# Reading a nanobody interface, variant by variant

The target is a phage head closure protein from Clostridiaceae, possibly just one domain of it. The binder is a nanobody of 112 residues, numbered sequentially along the chain rather than by an antibody scheme. Nothing here is measured: all structures and effects on binding are computed.

Target sequence: MGIRLDKIIKIQKHSVEQNENNFETEKWIDFKKFFASINNLYGREFWEAKSQHSEKTINFTIRYSKSLYDELKNKEGTKKYRIAWDNRTFDISFVDNIKYENKWINIKAIER

Starting design: EVQLVESGGGLVQAGGSLRLSCVASGITISDHIMAWYRQPPGNERDWVATIAPDLIMYADSVKGRFTVSRDNAKNTLYLQMNSLEPEDTATYYCWDNRYRIWGQGTLVTVSS

Here is the predicted structure of the unmutated complex.
């Protein structure tokens, strides 16, 4: 039956700006929206995450986007971006190009 | 009874155009996340496009050639397919996210 894209998520980008008083202001700017499938970890992965105190890990599956994937694969890319969904925010921990096929990517993220 | 019924498929030469329709009955689709998928002969069903009131996304292989739209007065989802190529040959399915239902599919054959 394939992956069903049934939720809308926002990818937000971390931005640091300097105001007129030379103070740095940090904010999260909307970068792009995606349709996503959202799943919790199950089975062995869930138990391993729980033992490492990461049981809040959520898997977001989206259709491959070269521009997004290139941004996230950057050495510090997962720190520059987060996911917003349902008035909740998630810090990205890992990005996987499924089978390197450039069709689906999994984004593992932890709710903050 | 809730149904999605696709129509508009057929045989078309490469470079031609077709418009597929997906008529919904028993439900109102105006604010639903809905999608088109296609299943090429001998292959798995693959994503084509998804539409919501404030977001439309397309698979890379169809961007610029296919347009999804919705006519709320006719309770109908459309897929306009232009510049058709032989690799677009597939059975095309309409899908409604809210009710998680598929249409029966309509066959599109693109000949060279």
């Amino acid at each position: 039956m394939g992956i069903r894209l049934d939720k809308i998520i926002k990818i937000q980008k971390h931005s640091v700006e300097q105001n007129e008083n030379n103070f740095e202001t940090e904010k999260w700017i909307d970068f792009k929206k995606f349709f996503a499938s959202i799943n919790n970890l199950y089975g062995r992965e869930f138990w391993e995450a729980k033992s490492q105190h990461s049981e809040k890990t959520i898997n977001f599956t989206i259709r491959y986007s070269k521009s997004l994937y290139d941004e996230l694969k950057n050495k510090e890319g997962t720190k520059k971006y987060r996911i917003a969904w349902d008035n909740r925010t998630f810090d990205i921990s890992f990005v996987d190009n499924i089978k390197y096929e450039n069709k689906w990517i999994n984004i593992k993220a932890i709710e903050r | 009874e809730v149904q999605l019924v696709e129509s508009g498929g057929g045989l078309v030469q490469a470079g031609g155009s077709l418009r597929l329709s997906c008529v919904a009955s028993g439900i109102t689709i105006s604010d639903h996340i809905m999608a088109w998928y296609r299943q090429p002969p001998g292959n798995e069903r693959d994503w084509v496009a998804t539409i919501a009131p404030d977001l439309i996304m397309y698979a890379d292989s169809v961007k610029g050639r296919f347009t999804v739209s919705r006519d709320n007065a006719k309770n109908t989802l459309y897929l306009q397919m232009n510049s058709l190529e032989p690799e677009d040959t597939a059975t095309y399915y309409c899908w409604d996210n809210r009710y998680r239902i598929w249409g029966q599919g309509t066959l599109v054959t693109v000949s060279s």

The starting binder meets the target with its three CDR loops and part of its framework. I33 in CDR1 and T50, A52, L55 and M57 in CDR2 gather around the target's strand residues I8, K33, F34 and F35, while binder D54 forms a salt bridge with target K33.

In CDR3, W95 lies against target R4, and N97 and R100 engage target D6. From the framework, Y37 hydrogen-bonds to the backbone of target I3, D46 pairs with target R63, W47 rests on target L5, R63 and W104, and W102 meets target M1.

Each variant is built on, and compared with, the best design so far, called the incumbent. Replacements always refer to binder residues.

## 1. I51→V, L55→R, R100→K

Applied to the starting design, I51→V, L55→R and R100→K are predicted to disfavor binding strongly. No reliable pose emerges, so the new contacts are unknown. Binder L55 normally nestles against target I8, K33 and F35, where arginine would bring positive charge beside a lysine. Shortening R100 could also disturb its salt bridge to target D6, and the effects cannot be separated.

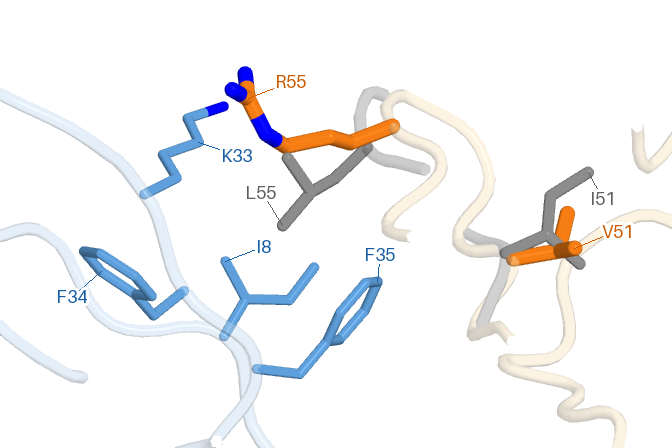
L55→R and I51→V are laid onto the earlier pose near target I8, K33, F34 and F35, with old side chains gray, new ones orange and target residues blue. In every panel, a dashed line is a polar contact in that particular model; the text counts only contacts that most of the models share.

## 2. L55→Q

With L55→Q present, the binder's predicted hold loosens sharply. This single replacement leaves the binder without a dependable placement. Glutamine is close to leucine in size but ends in a polar amide, which suggests that the patch formed by target I8, F35 and the hydrocarbon stem of K33 needs a nonpolar partner.

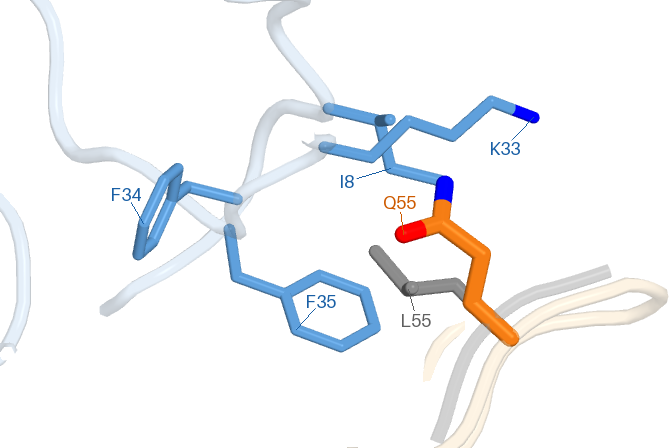
L55→Q is overlaid on the earlier pose beside target I8, K33, F34 and F35.

## 3. N97→G

The N97→G variant shows better predicted binding and becomes the incumbent. In CDR3, asparagine hydrogen-bonded to the backbone of target D6, whereas glycine hardly reaches that residue. In exchange, binder I33 gains contact with target D6 and K7, W95 gains target L5, and R100 is no longer near the like charge of target R4. Removing the side chain may let its neighbors settle more favorably.

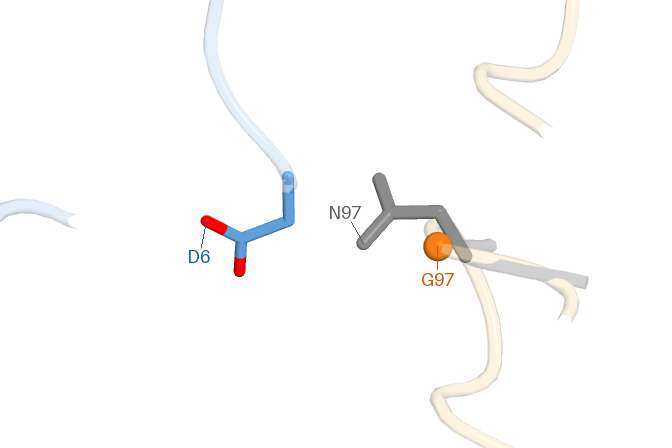
N97→G is shown beside target D6.

## 4. I51→H

The binder with I51→H is a comparable predicted hit to the incumbent, which stays. Both side chains at this CDR2 position only graze target F35, so their different chemistry probably has little to act on.

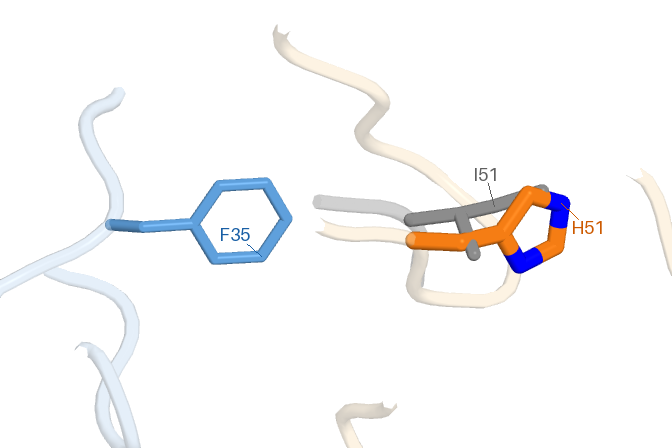
I51→H is shown near target F35.

## 5. D54→W, L55→F, W95→L

For the variant with D54→W, L55→F and W95→L, predicted affinity declines steeply. Its pose is uncertain. It removes the charge that paired with target K33, puts a rigid ring at binder position 55, and shrinks the broad side chain covering target R4, L5 and D6. Any of these could contribute.

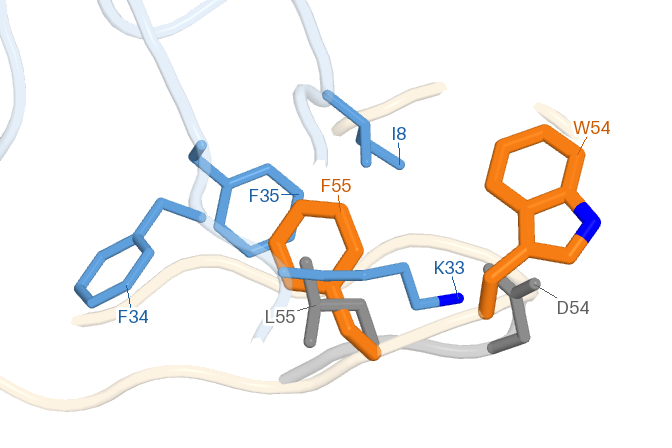
L55→F and D54→W are overlaid on the earlier pose near target I8, K33, F34 and F35.

## 6. T50→G, I56→T, M57→E

Carrying T50→G, I56→T and M57→E, the binder is predicted to outperform the incumbent, and all three replacements go forward. Glycine gives up most of threonine's contact with target F35, and position 56 stays peripheral. E57 loses methionine's contact with target F34 but still lies against F35 and adds a hydrogen bond to its backbone. That bond or the extra room at binder position 50 might explain the gain, but neither is isolated.

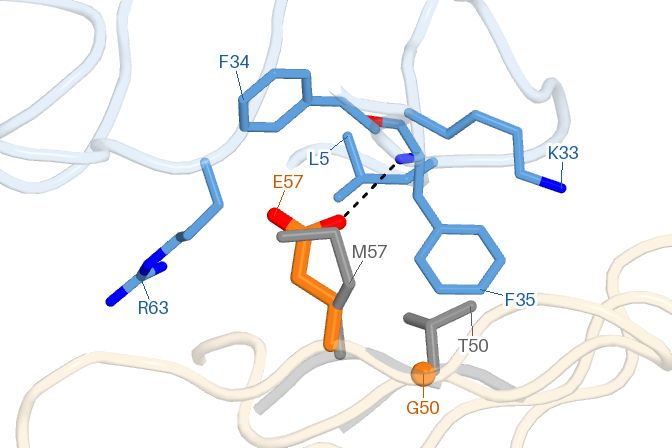
M57→E and T50→G are shown with target L5, K33, F34, F35 and R63.

## 7. I51→H, D54→E, E57→M

Applied together, I51→H, D54→E and E57→M favor predicted binding, giving a new incumbent. Binder D54 had only a marginal contact with target K33 by this stage, and the longer glutamate reaches target I8. Methionine trades the backbone hydrogen bond for renewed contact with target F34, while H51 remains at the edge of F35. Broader coverage of the nonpolar patch is a plausible reason, though no single replacement can be credited.

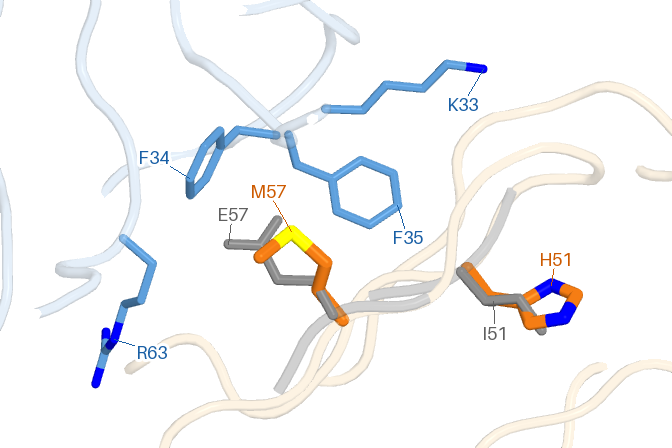
E57→M and I51→H are shown with target K33, F34, F35 and R63.

## 8. I33→W, L55→F, W95→D

Once I33→W, L55→F and W95→D are present, the modelled hold becomes much looser. No convincing pose is found. Binder I33 and L55 share target I8 and F35, so enlarging both may crowd the patch. Aspartate at binder position 95 also removes a large contact surface and could put negative charge near target D6.

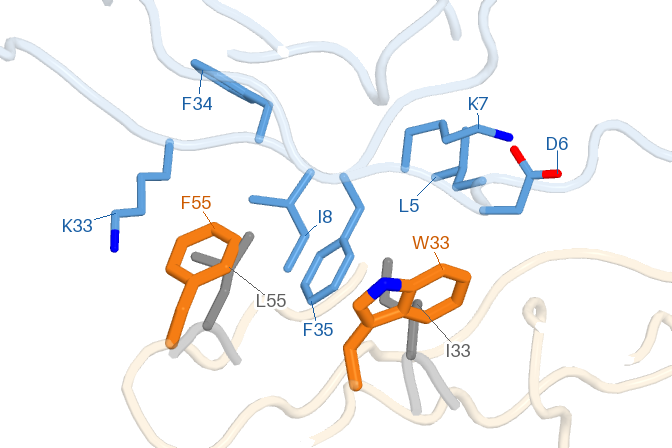
I33→W and L55→F are shown with target L5, D6, K7, I8, K33, F34 and F35.

## 9. A52→N, L55→S, G97→L

The variant combining A52→N, L55→S and G97→L shows far poorer predicted binding. Its placement is unresolved. Small, polar serine is unlikely to cover target I8 and F35 as leucine does, echoing the glutamine result. The other two replacements add bulk beside target F35 and D6, at an unknown cost.

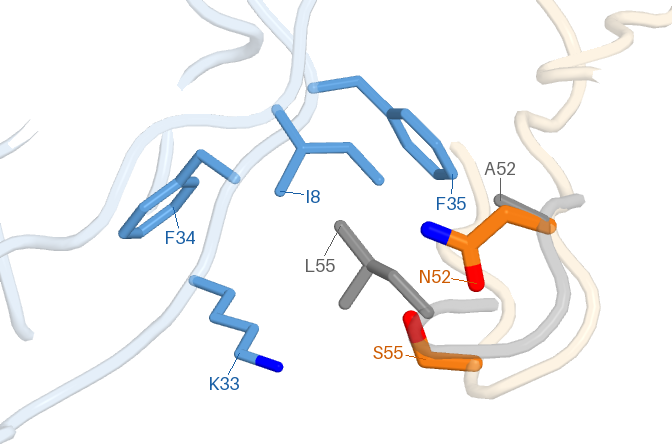
L55→S and A52→N are overlaid on the earlier pose near target I8, K33, F34 and F35.

## 10. I33→Y

The binder with I33→Y is a weaker predicted hit than the incumbent. In CDR1, isoleucine contacts target K7, I8 and F35. Tyrosine keeps F35 and picks up D6 but loses K7 and I8. The compact, branched side chain apparently fits this spot better than a long, flat ring.

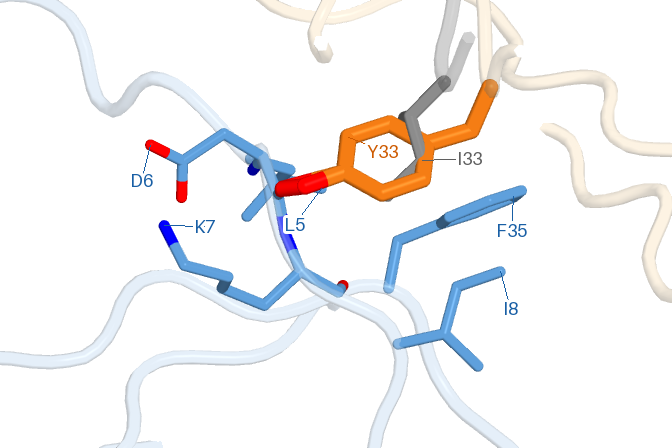
I33→Y is shown with target L5, D6, K7, I8 and F35.

## 11. I33→L, H51→R, L55→V

With I33→L, H51→R and L55→V, predicted affinity falls a long way. Binder L33 exchanges target K7 for D6, R51 stays peripheral, and V55 retains only F35 among leucine's partners. Binder Y37 also loses its hydrogen bond to target I3, and E54 loses target I8. Individually modest changes in shape seem to unsettle the wider interface when combined.

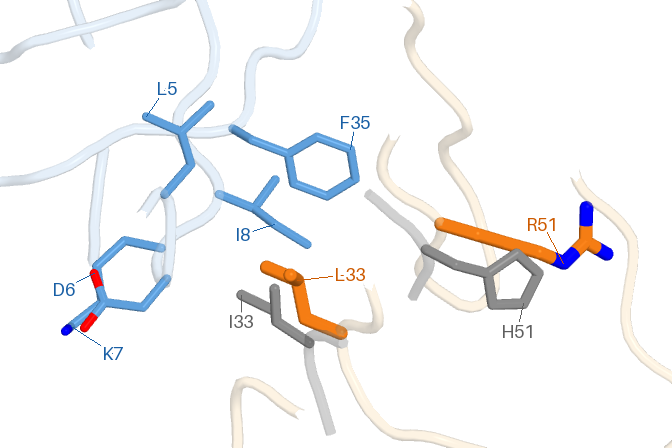
I33→L and H51→R are shown with target L5, D6, K7, I8 and F35.

## 12. I33→M, G50→Y, T56→E

A binder carrying I33→M, G50→Y and T56→E is expected to underperform the incumbent by a wide margin. There is no trustworthy pose to inspect. Tyrosine may not fit where glycine sat beside target F35, and flexible methionine may not reproduce isoleucine's fit against target K7 and I8. The added charge at binder position 56 is a further unknown.

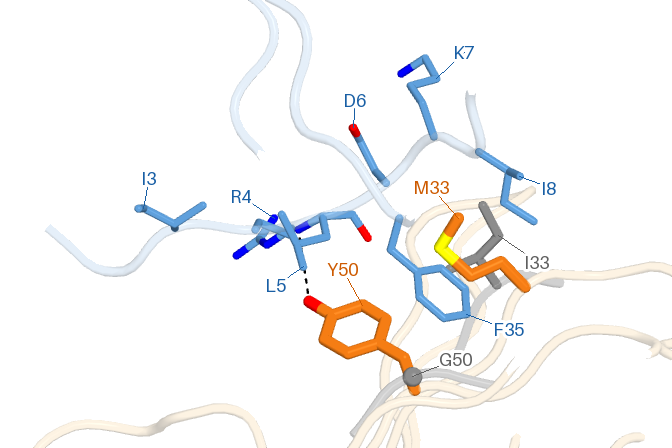
I33→M and G50→Y are shown with target I3, R4, L5, D6, K7, I8 and F35.

## 13. A52→S, M57→E, G97→N

Applied to the incumbent, A52→S, M57→E and G97→N are predicted to be binding-neutral and are not kept. Serine preserves contact with target F35. E57 touches target F34 and F35 and bonds to the F35 backbone. N97 forms hydrogen bonds with target R4 and L5, but binder W95 loses its contacts with target R4, L5 and D6.

Farther away, binder Y37 meets target G2, binder D60 bonds to the backbone of target K66, and binder K63 approaches the like-charged target K32. Gains and losses appear to cancel.

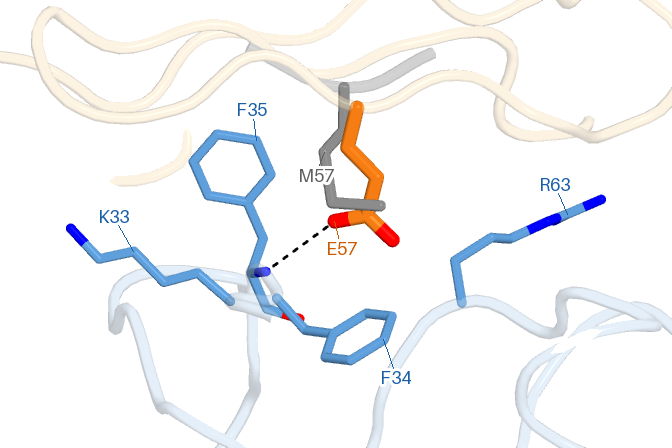
M57→E is shown with target K33, F34, F35 and R63.

## 14. G50→I, E54→T, L55→F

Given G50→I, E54→T and L55→F, the predicted hold weakens greatly. The binder has no well-defined pose. Isoleucine and phenylalanine both add bulk near target F35, and threonine may be too short to reach target I8 as glutamate did. Every variant with binder F55 has fared badly, though always with other replacements alongside.

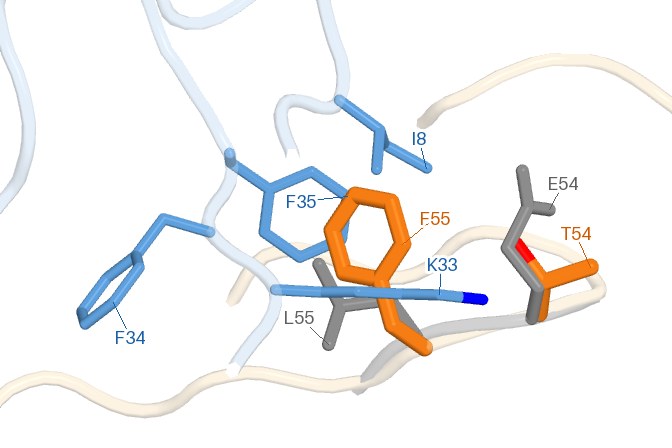
L55→F and E54→T are overlaid on the earlier pose near target I8, K33, F34 and F35.

## 15. H51→I, A52→L, M57→E

The H51→I, A52→L and M57→E variant shows much poorer computed binding. Its pose cannot be established. Binder I51 and E57 have both appeared in earlier incumbents, so suspicion falls on L52. Alanine sits directly against target F35, in a space that may accept serine but not leucine.

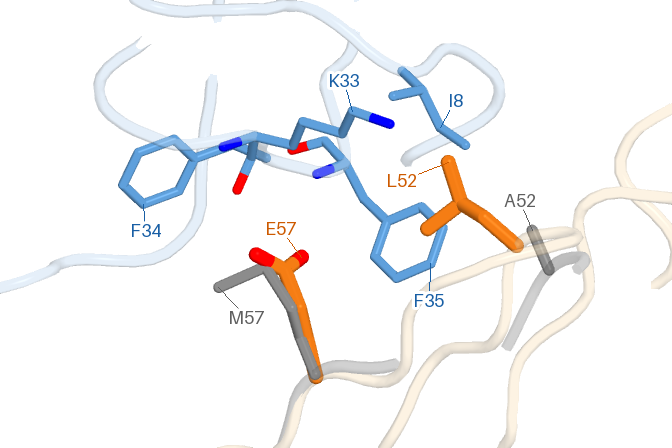
M57→E and A52→L are overlaid on the earlier pose near target I8, K33, F34 and F35.

## 16. E54→D, M57→E, Y99→R

The binder with E54→D, M57→E and Y99→R is a comparable predicted hit, so the incumbent stands. D54 exchanges contact with target I8 for a salt bridge to target K33. E57 again touches target F34 and F35 and bonds to the F35 backbone. Neither residue at CDR3 position 99 makes a lasting contact. Binder positions 54 and 57 seem to allow alternative solutions, which cautions against crediting either for the gain in variant 7.

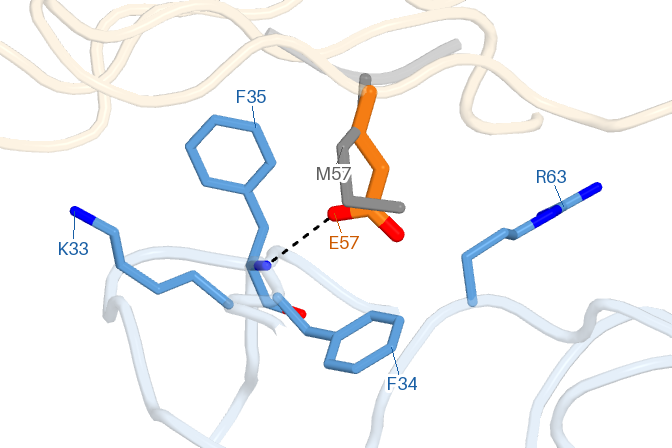
M57→E is shown with target K33, F34, F35 and R63.

## 17. E54→Q, L55→V, A59→D

For the variant with E54→Q, L55→V and A59→D, predicted affinity holds steady, and the incumbent remains. Q54 leaves target I8 and only brushes K33. V55 keeps target I8, K33 and F35, losing just F34. In CDR2, D59 adds a salt bridge to target R63, which also gains a hydrogen bond from the backbone of binder W47. These additions may offset the losses. Comparison with variant 11 suggests that valine's fit depends on its surroundings.

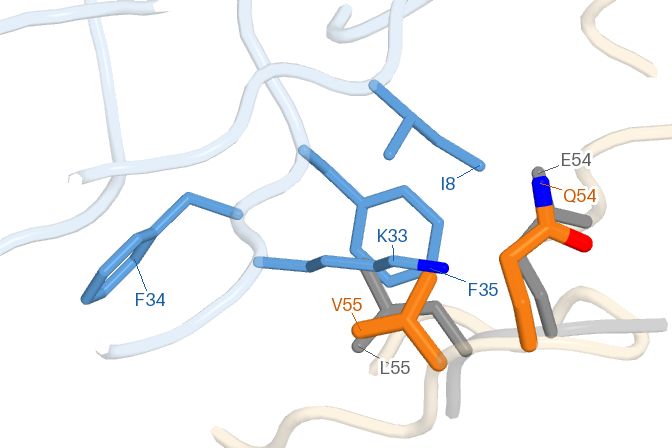
L55→V and E54→Q are shown with target I8, K33, F34 and F35.

## 18. E54→Y

Carrying E54→Y, the binder is predicted to match the incumbent, which is retained. Tyrosine gives up glutamate's contact with target I8 and merely skims K33. This isolated replacement suggests that neither that contact nor a negative charge is essential at binder position 54.

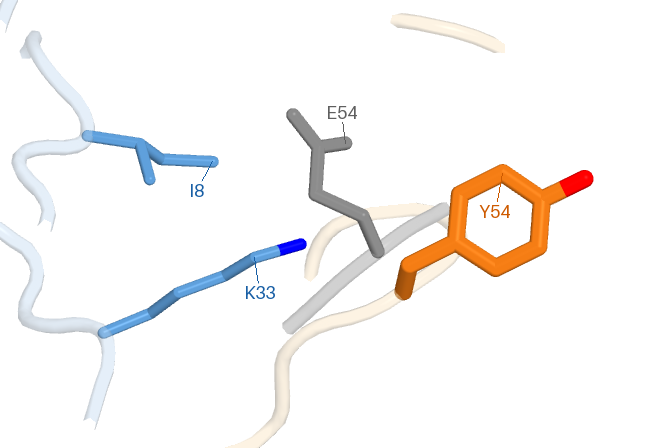
E54→Y is shown near target I8 and K33.

## 19. T56→N, W95→Y, G97→L

Applied to the incumbent, T56→N, W95→Y and G97→L heavily disfavor predicted binding. N56 drifts out of contact, and Y95 retains none of tryptophan's steady contacts with target R4, L5 and D6. L97 meets target D6 and binder R100 gains target R4, but binder Y37 loses its bond to target I3 and W102 loses target R4. The smaller ring, the bulkier position 97, or both may displace the target's N-terminal segment.

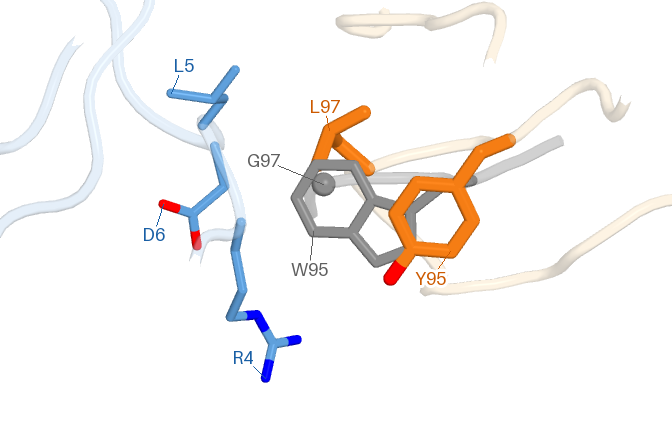
W95→Y and G97→L are shown with target R4, L5 and D6.

## What this target wants

The best design overall is variant 7, which differs from the start by T50→G, I51→H, D54→E, I56→T and N97→G. Its predicted binding is far better than that of the starting design, and its interface is modelled with confidence.

Final design: EVQLVESGGGLVQAGGSLRLSCVASGITISDHIMAWYRQPPGNERDWVAGHAPELTMYADSVKGRFTVSRDNAKNTLYLQMNSLEPEDTATYYCWDGRYRIWGQGTLVTVSS

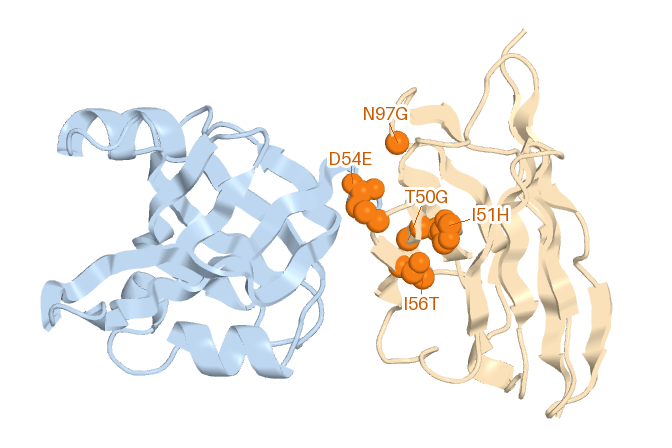
The whole final complex is shown with the target pale blue, the binder pale orange and side chains that differ from the start as orange spheres.

The predictions favor a close, largely nonpolar fit around target I8 and F35. The binder supplies isoleucine at 33, leucine at 55, and a small residue at 52, either alanine or serine. Glycine at 50 belongs to the best combination, and valine at 55 is tolerated in one setting. Binder position 57 accepts methionine or a glutamate that bonds to the target backbone, while 51 and 54 are comparatively permissive.

Along the target's N-terminal segment, the predictions favor binder W95 against target R4, L5 and D6, with glycine at 97, although asparagine there breaks even in one combination. Binder R100 retains its salt bridge to target D6 despite lying near K7.

The framework completes the interface, though it is never varied. Binder Y37 bonds to the backbone of target I3 and L5, D46 pairs with target R63 and K103, W47 covers target L5, R63 and W104, and W102 rests on target R4.

The clearest things to avoid are a polar residue at binder position 55 and an aromatic ring at 33, each supported by a single replacement. Combined replacements also argue against a ring at 55, large side chains at 50, 52 or 97, and giving up W95.